Engineer: The target is ferredoxin from Actinomycetes.

Target sequence: MTIRLTVEPDRCLGAGHCVRLVPEVFDEDDHGTVVLLVGEPDSDRLPAVREAAQLCPNRAISIQTTQQERER

Starting minibinder: SYVREELVRMQRVLEFTDANAKIDPKRRGNYIKVYKVLREQLYELLEAYPGQVSPSEQRLADYLLEMFEEKIAELERQA

In silico complex, binder last:
């Protein structure tokens, strides 16, 4: 399974939720805006990254998977 | 339903934001913006799905609106 992440900085409100939830994948710039550290994290991180995306107030994080999604 | 899923997500964001606001006062302005955006999202949700909101969903929406207003007021007083 492959996970690909994208972020939309223009949607980011600077709450820091994603950095607190998954600091190995997300960081923030000098303005508190989301920065991706890892654009294709290991599949073991999918639950944590999904939680970060759900808890993003303005939906600045998008997740695409290639193996598991085709089973839908 | 989509309305229920969105209300539950907003509730989770409210709770997580509130917990972070207690330990990270430097982001007070950012948290105020979060609550205001959630309030706007909630109004847009209810307007987009008229007649599709169950009584329990309406009660949750009313609760969330009250909480968003209370949190905004609380944080603005701490300035």
């Amino acid at each position: 399974m492959t996970i690909r992440l994208t972020v939309e900085p223009d949607r980011c409100l600077g709450a820091g939720h994603c950095v607190r939830l998954v600091p190995e994948v997300f960081d923030e710039d000098d303005h508190g805006t989301v920065v991706l550290l890892v654009g294709e994290p290991d599949s073991d991180r999918l639950p944590a990254v999904r939680e970060a995306a759900q808890l993003c107030p303005n939906r600045a994080i998008s997740i695409q998977t290639t193996q598991q999604e085709r089973e839908r | 339903s989509y309305v229920r899923e969105e209300l539950v997500r907003m509730q989770r964001v409210l709770e997580f934001t509130d917990a972070n606001a207690k330990i990270d006062p430097k982001r007070r302005g950012n948290y105020i913006k979060v609550y205001k955006v959630l309030r706007e999202q909630l109004y847009e949700l209810l307007e987009a799905y008229p007649g599709q909101v169950s009584p329990s969903e309406q009660r949750l929406a009313d609760y969330l609106l009250e909480m968003f207003e209370e949190k905004i007021a609380e944080l603005e007083r701490q300035a």

Analyst: Every structure and binding outcome here is predicted rather than measured.

Engineer: What does Y31Q do in the binder's second helix?

Analyst: It is predicted to bind about as well as the starting design, which remains the parent. Tyr31 rests against target Ala15 and hydrogen-bonds to target Arg20, while glutamine makes no lasting contact. Binder Asn20 picks up a hydrogen bond to the target's Ala15 backbone, which may partly compensate.

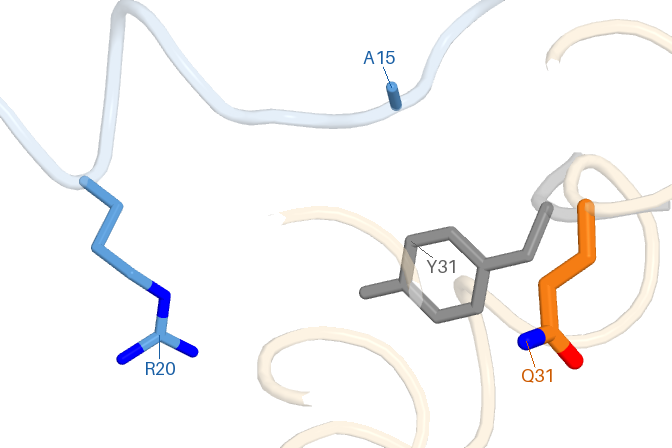
Y31Q is shown with the old side chain in gray, the new one in orange, and target Ala15 and Arg20 in blue. In every panel, a dashed line is a polar contact in that particular model; the text counts only contacts that most of the models share.

Engineer: What about E6Q, F16R and N20L together in the first helix?

Analyst: That candidate is predicted to bind worse and is dropped. Gln6 turns a salt bridge with target Arg59 into a hydrogen bond. Arg16 keeps target Leu21 but loses His17 and Leu55, although Leu20 now reaches His17. Weaker charge pairing and poorer nonpolar coverage are plausible costs, but their effects can't be separated.

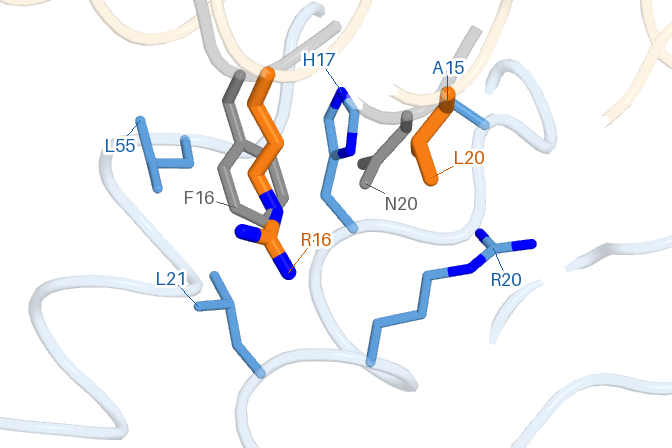
F16R and N20L appear with target Ala15, His17, Arg20, Leu21 and Leu55.

Engineer: And F16L alone?

Analyst: Expected affinity is about the same, so Phe16 stays. Leucine still lies against target His17 and Leu55, giving up Leu21. A smaller hydrophobic side chain apparently covers enough of this patch.

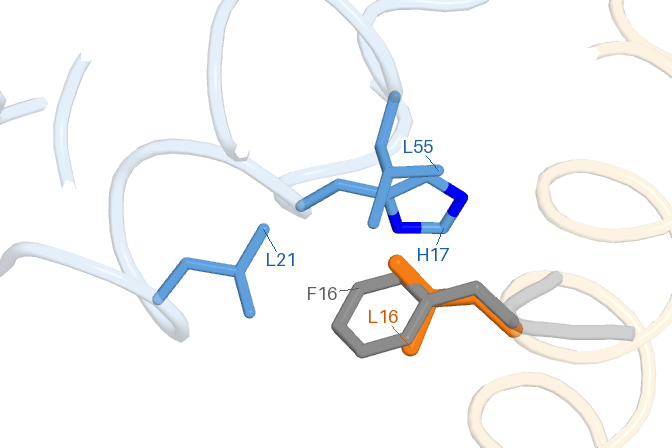
F16L is shown beside target His17, Leu21 and Leu55.

Engineer: How do R9K and F16Y in the first helix fare with R27F in the following loop?

Analyst: The combination is predicted to bind far worse, and the parent stands. The binder can't be placed reliably on the target, so there are no new contacts to interpret. In the parent, Arg9 and Arg27 both hydrogen-bond to target backbone, and Arg27 pairs with target Glu28. Phenylalanine's side chain can do neither, but this candidate doesn't isolate a cause.

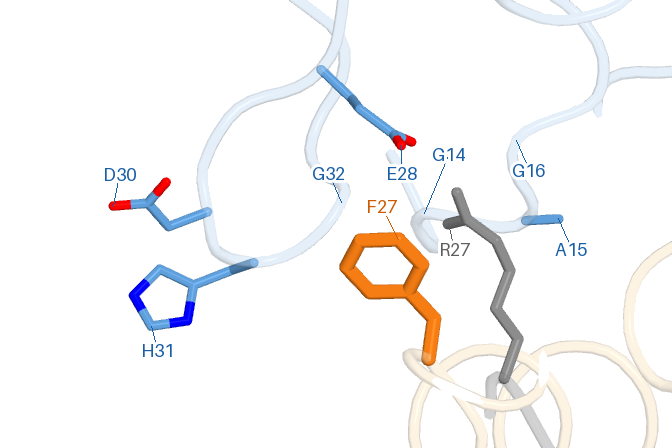
R27F is drawn with target residues including Gly14, Ala15, Gly16 and Glu28.

Engineer: What happens with just R9Q?

Analyst: It is expected to reduce affinity, so Arg9 is kept. Arginine hydrogen-bonds to the backbone of target Cys56, despite lying near the positive Arg59. Glutamine engages target Gln54 instead, and binder Gln41 loses its bond to target Asn58. Arginine's reach may be worth more than relief from charge repulsion.

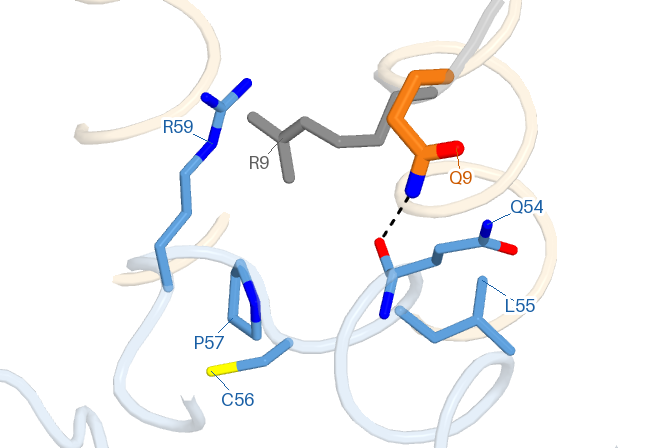
R9Q appears alongside target Gln54, Cys56 and Arg59.

Engineer: Suppose we combine V13L, F16N and Y31M.

Analyst: Predicted binding is worse, and none is carried forward. Binder Leu13 meets target Leu55 and Pro57 just as valine does. Asn16 hydrogen-bonds to target Arg20 but leaves Leu21 and Leu55, while Met31 loses the tyrosine's contacts. Uncovering those leucines is a possible cause, though the other mutations may contribute.

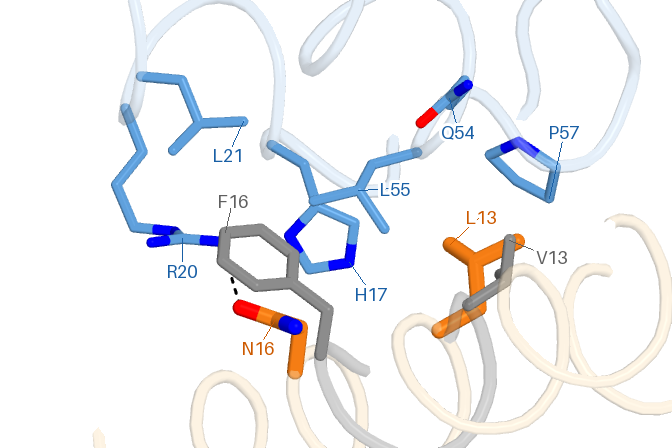
V13L and F16N are shown with target His17, Arg20, Leu21, Leu55 and Pro57.

Engineer: What does N20L do by itself?

Analyst: It leaves predicted affinity roughly level, and the parent is unchanged. Asn20 sits against target Arg20, and leucine adds contact with His17. Meanwhile, binder Asp24 loses its salt bridge to target Arg20, and binder Phe16 slips off target Leu55. The gains and losses may cancel.

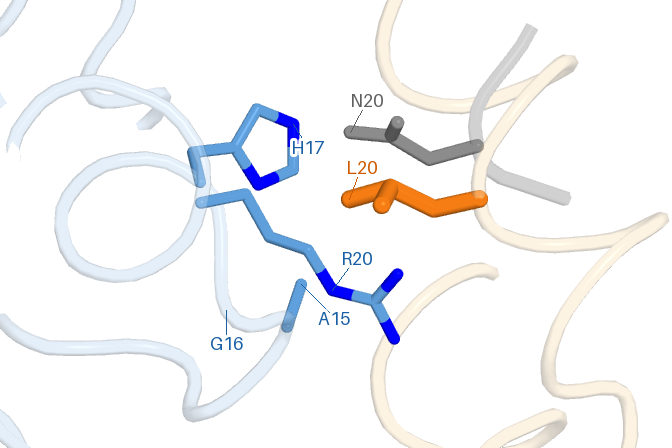
N20L is drawn near target Ala15, Gly16, His17 and Arg20.

Engineer: And F16Y by itself?

Analyst: This candidate is predicted to bind better and becomes the parent. Tyrosine covers target His17, Leu21 and Leu55 as phenylalanine does, so the contacts don't explain the gain. Its hydroxyl might suit a partly exposed position. Its earlier appearance with R9K and R27F shows how a combination can hide a useful mutation.

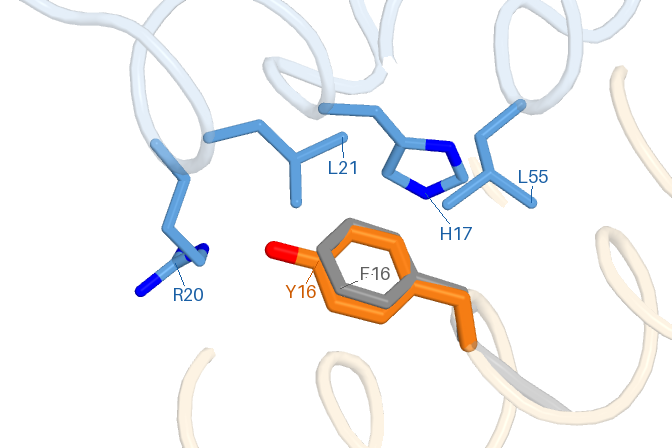
F16Y appears with target His17, Arg20, Leu21 and Leu55.

Engineer: What about reversing a charge in the first helix with R12E?

Analyst: The reversal is expected to enhance affinity, so Glu12 joins Tyr16 in the parent. Arg12 forms a salt bridge with target Glu51 and a hydrogen bond with Gln54, and glutamate retains only the hydrogen bond. Those contacts don't account for an improvement. Broader electrostatics or interactions within the binder's helix could be involved.

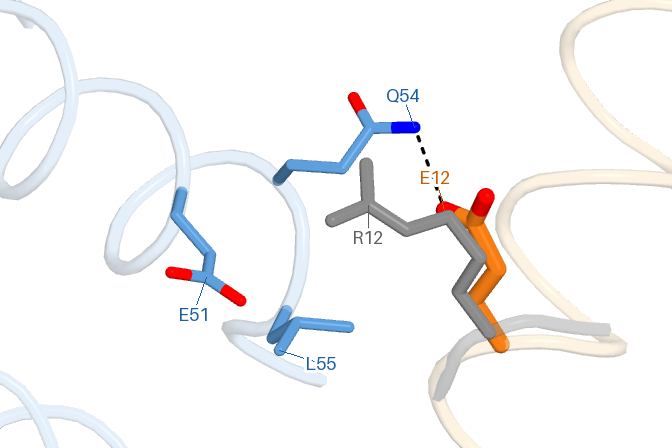
R12E is shown next to target Glu51, Gln54 and Leu55.

Engineer: How does the loop respond to R27Y?

Analyst: The candidate is predicted to bind far worse and is set aside. Arg27 donates a hydrogen bond to the target's Gly14 backbone and forms a salt bridge with its Glu28. Tyrosine lies along target Gly14, Ala15 and Gly16 and hydrogen-bonds to Glu28, but that apparently can't replace the charge pair and backbone bond.

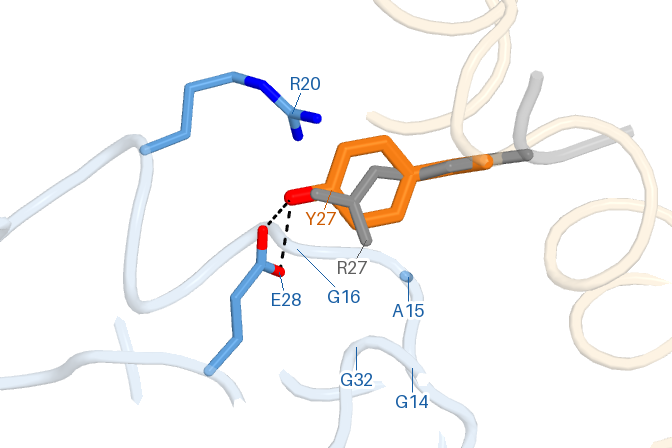
R27Y is drawn with target Gly14, Ala15, Gly16, Arg20 and Glu28.

Engineer: What comes of M10L in the first helix?

Analyst: Predicted binding hardly changes, and Met10 stays. Neither side chain makes sustained contact with the target, which is consistent with tolerance for a conservative hydrophobic swap.

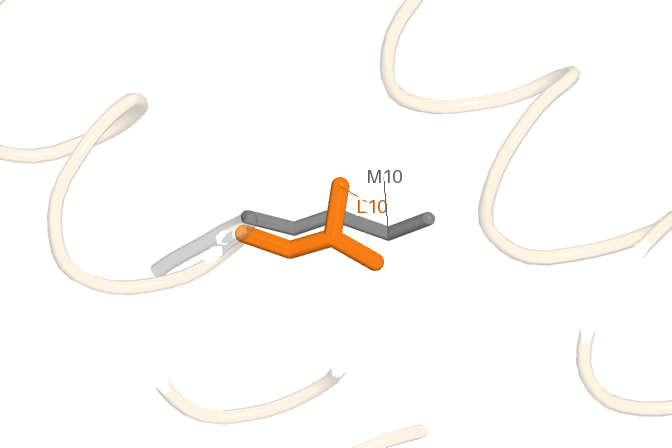
M10L is shown with no target residue near enough to draw.

Engineer: And K33P in the second helix?

Analyst: It is expected to reduce affinity sharply, so the parent keeps Lys33. Lysine leans on target Leu13, which proline only grazes. Proline also lacks the backbone NH used in helical hydrogen bonding, so it may distort the helix that presents neighboring interface residues.

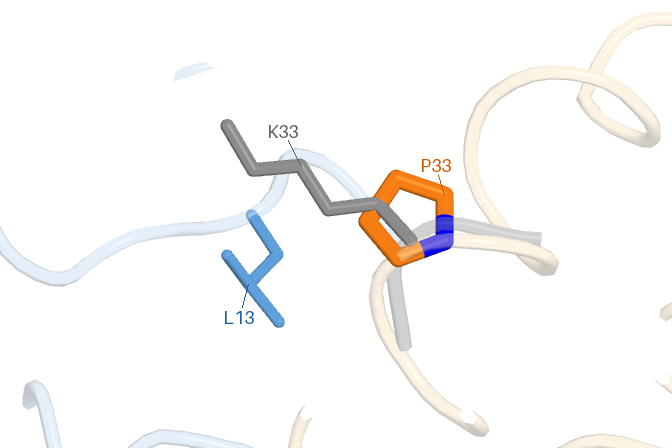
K33P appears beside target Leu13.

Engineer: Back in the first helix, what does T17Q do?

Analyst: That candidate is predicted to bind far worse, and Thr17 is retained. Both side chains hydrogen-bond to target His17, and glutamine also presses against it, so the contacts leave the loss unexplained. Perhaps a longer, more flexible side chain is costly to fit and hold here.

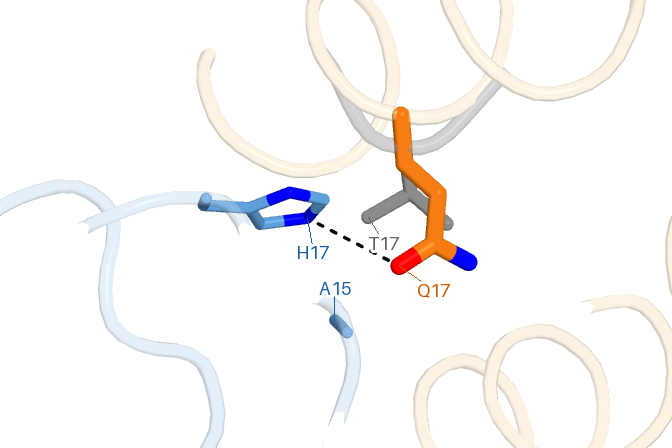
T17Q is shown with target Ala15 and His17.

Engineer: How about E12R and N20Q, with K36M in the second helix?

Analyst: Together they leave expected affinity about where it is, and the parent stands. Arg12 regains the salt bridge to target Glu51. Gln20 preserves asparagine's interactions with target Arg20 and adds His17, while position 36 has no stable contact either way. Since the predictions prefer Glu12 in isolation, the other mutations may be offsetting its removal.

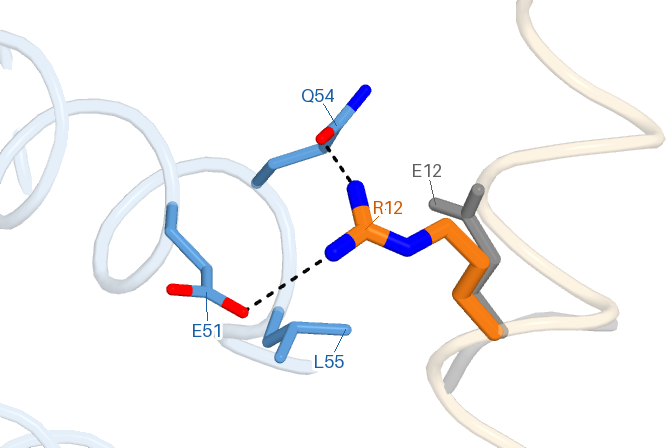
E12R is drawn beside target Glu51, Gln54 and Leu55.

Engineer: What is the result for R27V?

Analyst: A large drop in affinity is predicted, so Arg27 stays. Valine only brushes target Gly14, losing arginine's backbone bond there, its contact with Ala15 and its salt bridge to Glu28. Taken with tyrosine, this suggests that the site favors a long, positive hydrogen-bond donor over neutral side chains, large or small.

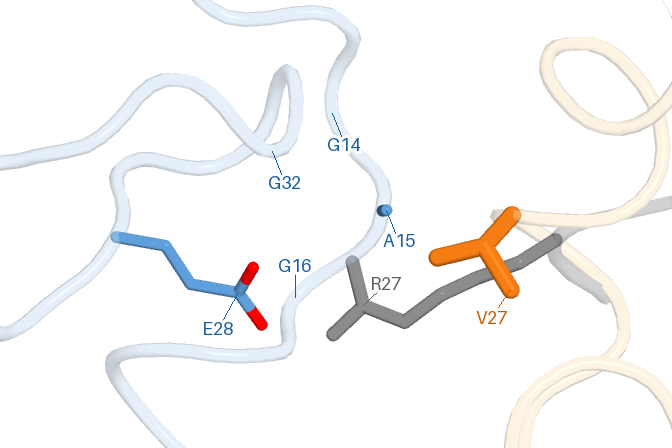
R27V appears with target Gly14, Ala15, Gly16 and Glu28.

Engineer: What about A19K and N20Q in the first helix, plus E76R in the third?

Analyst: This set is expected to enhance affinity, and all three enter the parent. Gln20 again adds target His17 while holding Arg20, and binder Thr17 also settles against target His17. Positions 19 and 76 make no persistent target contact before or after, but they make the binder more positive. Glutamine's extra reach may help, though no candidate tests it alone.

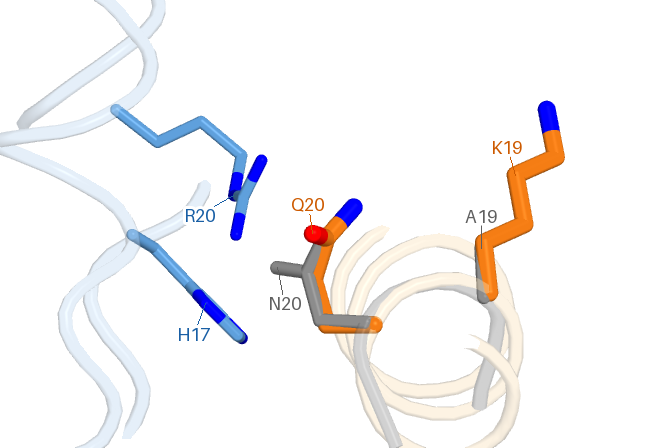
N20Q and A19K are shown with target His17 and Arg20.

Engineer: How does Y2W fare, near the start of the first helix?

Analyst: It is predicted to bind worse and isn't kept. Tyr2 has only a glancing contact with target Arg59, and tryptophan has no consistent one. So small a contact change offers little explanation.

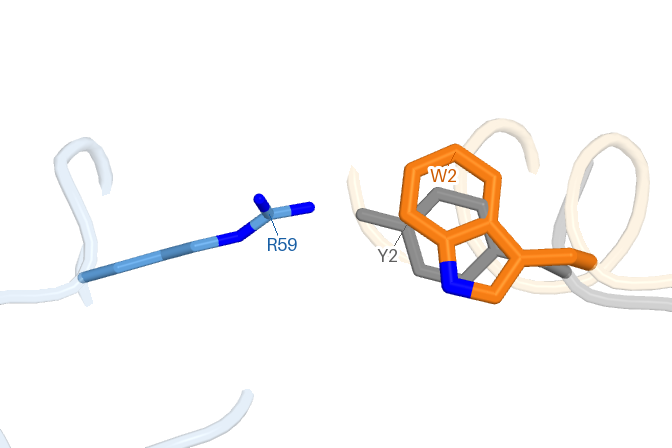
Y2W is drawn with target Arg59.

Engineer: And N30M in the second helix?

Analyst: That mutation is expected to reduce affinity, so Asn30 remains. Methionine still touches target Gly14 but can't reproduce asparagine's hydrogen bond to the Leu13 backbone. Binder Val34 also loses target Leu13, and binder Val37 loses target Asn58. The amide may help seat this helix against the target's loops.

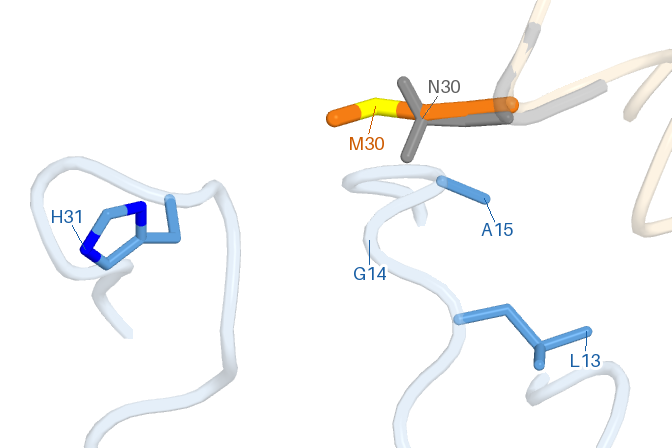
N30M appears alongside target Leu13, Gly14, Ala15 and His31.

Engineer: What happens with E12R, Y16F and Q20L together?

Analyst: The candidate is predicted to bind far worse and is discarded. Arg12 recovers target Glu51, but Phe16 trades target Leu55 for Arg20, and Leu20 lacks glutamine's hydrogen bond to that arginine. Undoing two individually favorable mutations probably contributes, while the share due to Q20L is unclear.

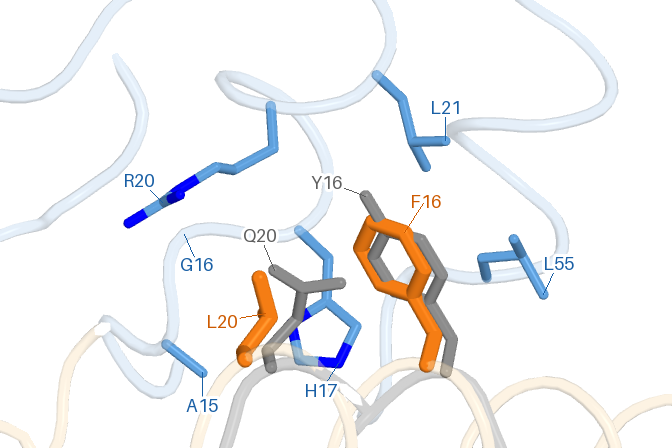
Y16F and Q20L are shown with target His17, Arg20, Leu21 and Leu55.

Engineer: Which design comes out best overall?

Analyst: The parent carrying R12E, F16Y, A19K, N20Q and E76R. It is predicted to bind far better than the starting design, and its interface is modelled with confidence.

Final sequence: SYVREELVRMQEVLEYTDKQAKIDPKRRGNYIKVYKVLREQLYELLEAYPGQVSPSEQRLADYLLEMFEEKIAELRRQA

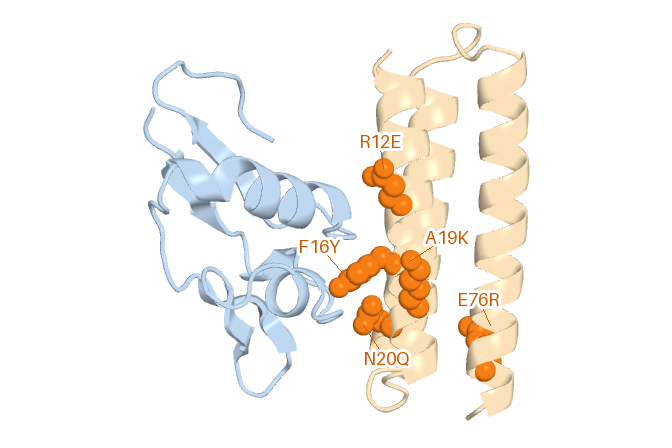
The whole final complex shows the target in pale blue and the binder in pale orange, with side chains that differ from the start as orange spheres.

Engineer: So what does this target want from a binder?

Analyst: The predictions favor polar side chains that reach the backbone of its loops: binder Arg27 to target Gly14, binder Asn30 to target Leu13, and binder Arg9 to target Cys56. Arg27 also supplies a positive partner for target Glu28.

Against the target's helices, they favor Tyr16 on the binder, covering target His17, Leu21 and Leu55, with compact Thr17 bonding to target His17 and Glu12 to target Gln54. Binder Gln20 spans target His17 and Arg20, though its benefit appears only in combination.

The modelled interface also uses binder Val13, Val34, Val37 and Lys33 to cover the nonpolar surface formed by target Leu13, Leu55 and Pro57. Binder Glu6 pairs with target Arg59, and binder Gln41 bonds to target Pro57 and Asn58. Of that group, only Lys33 is mutated alone, so their requirements are less certain.

The predictions argue against neutral replacements for binder Arg27, glutamine at 9 or 17, methionine at 30, proline at 33 and tryptophan at 2. Arginine and asparagine at 16 are suspect, but appear only in combinations. Leucine at 10, 16 or 20 and glutamine at 31 are individually tolerated in the parents where they are tried, without a predicted gain.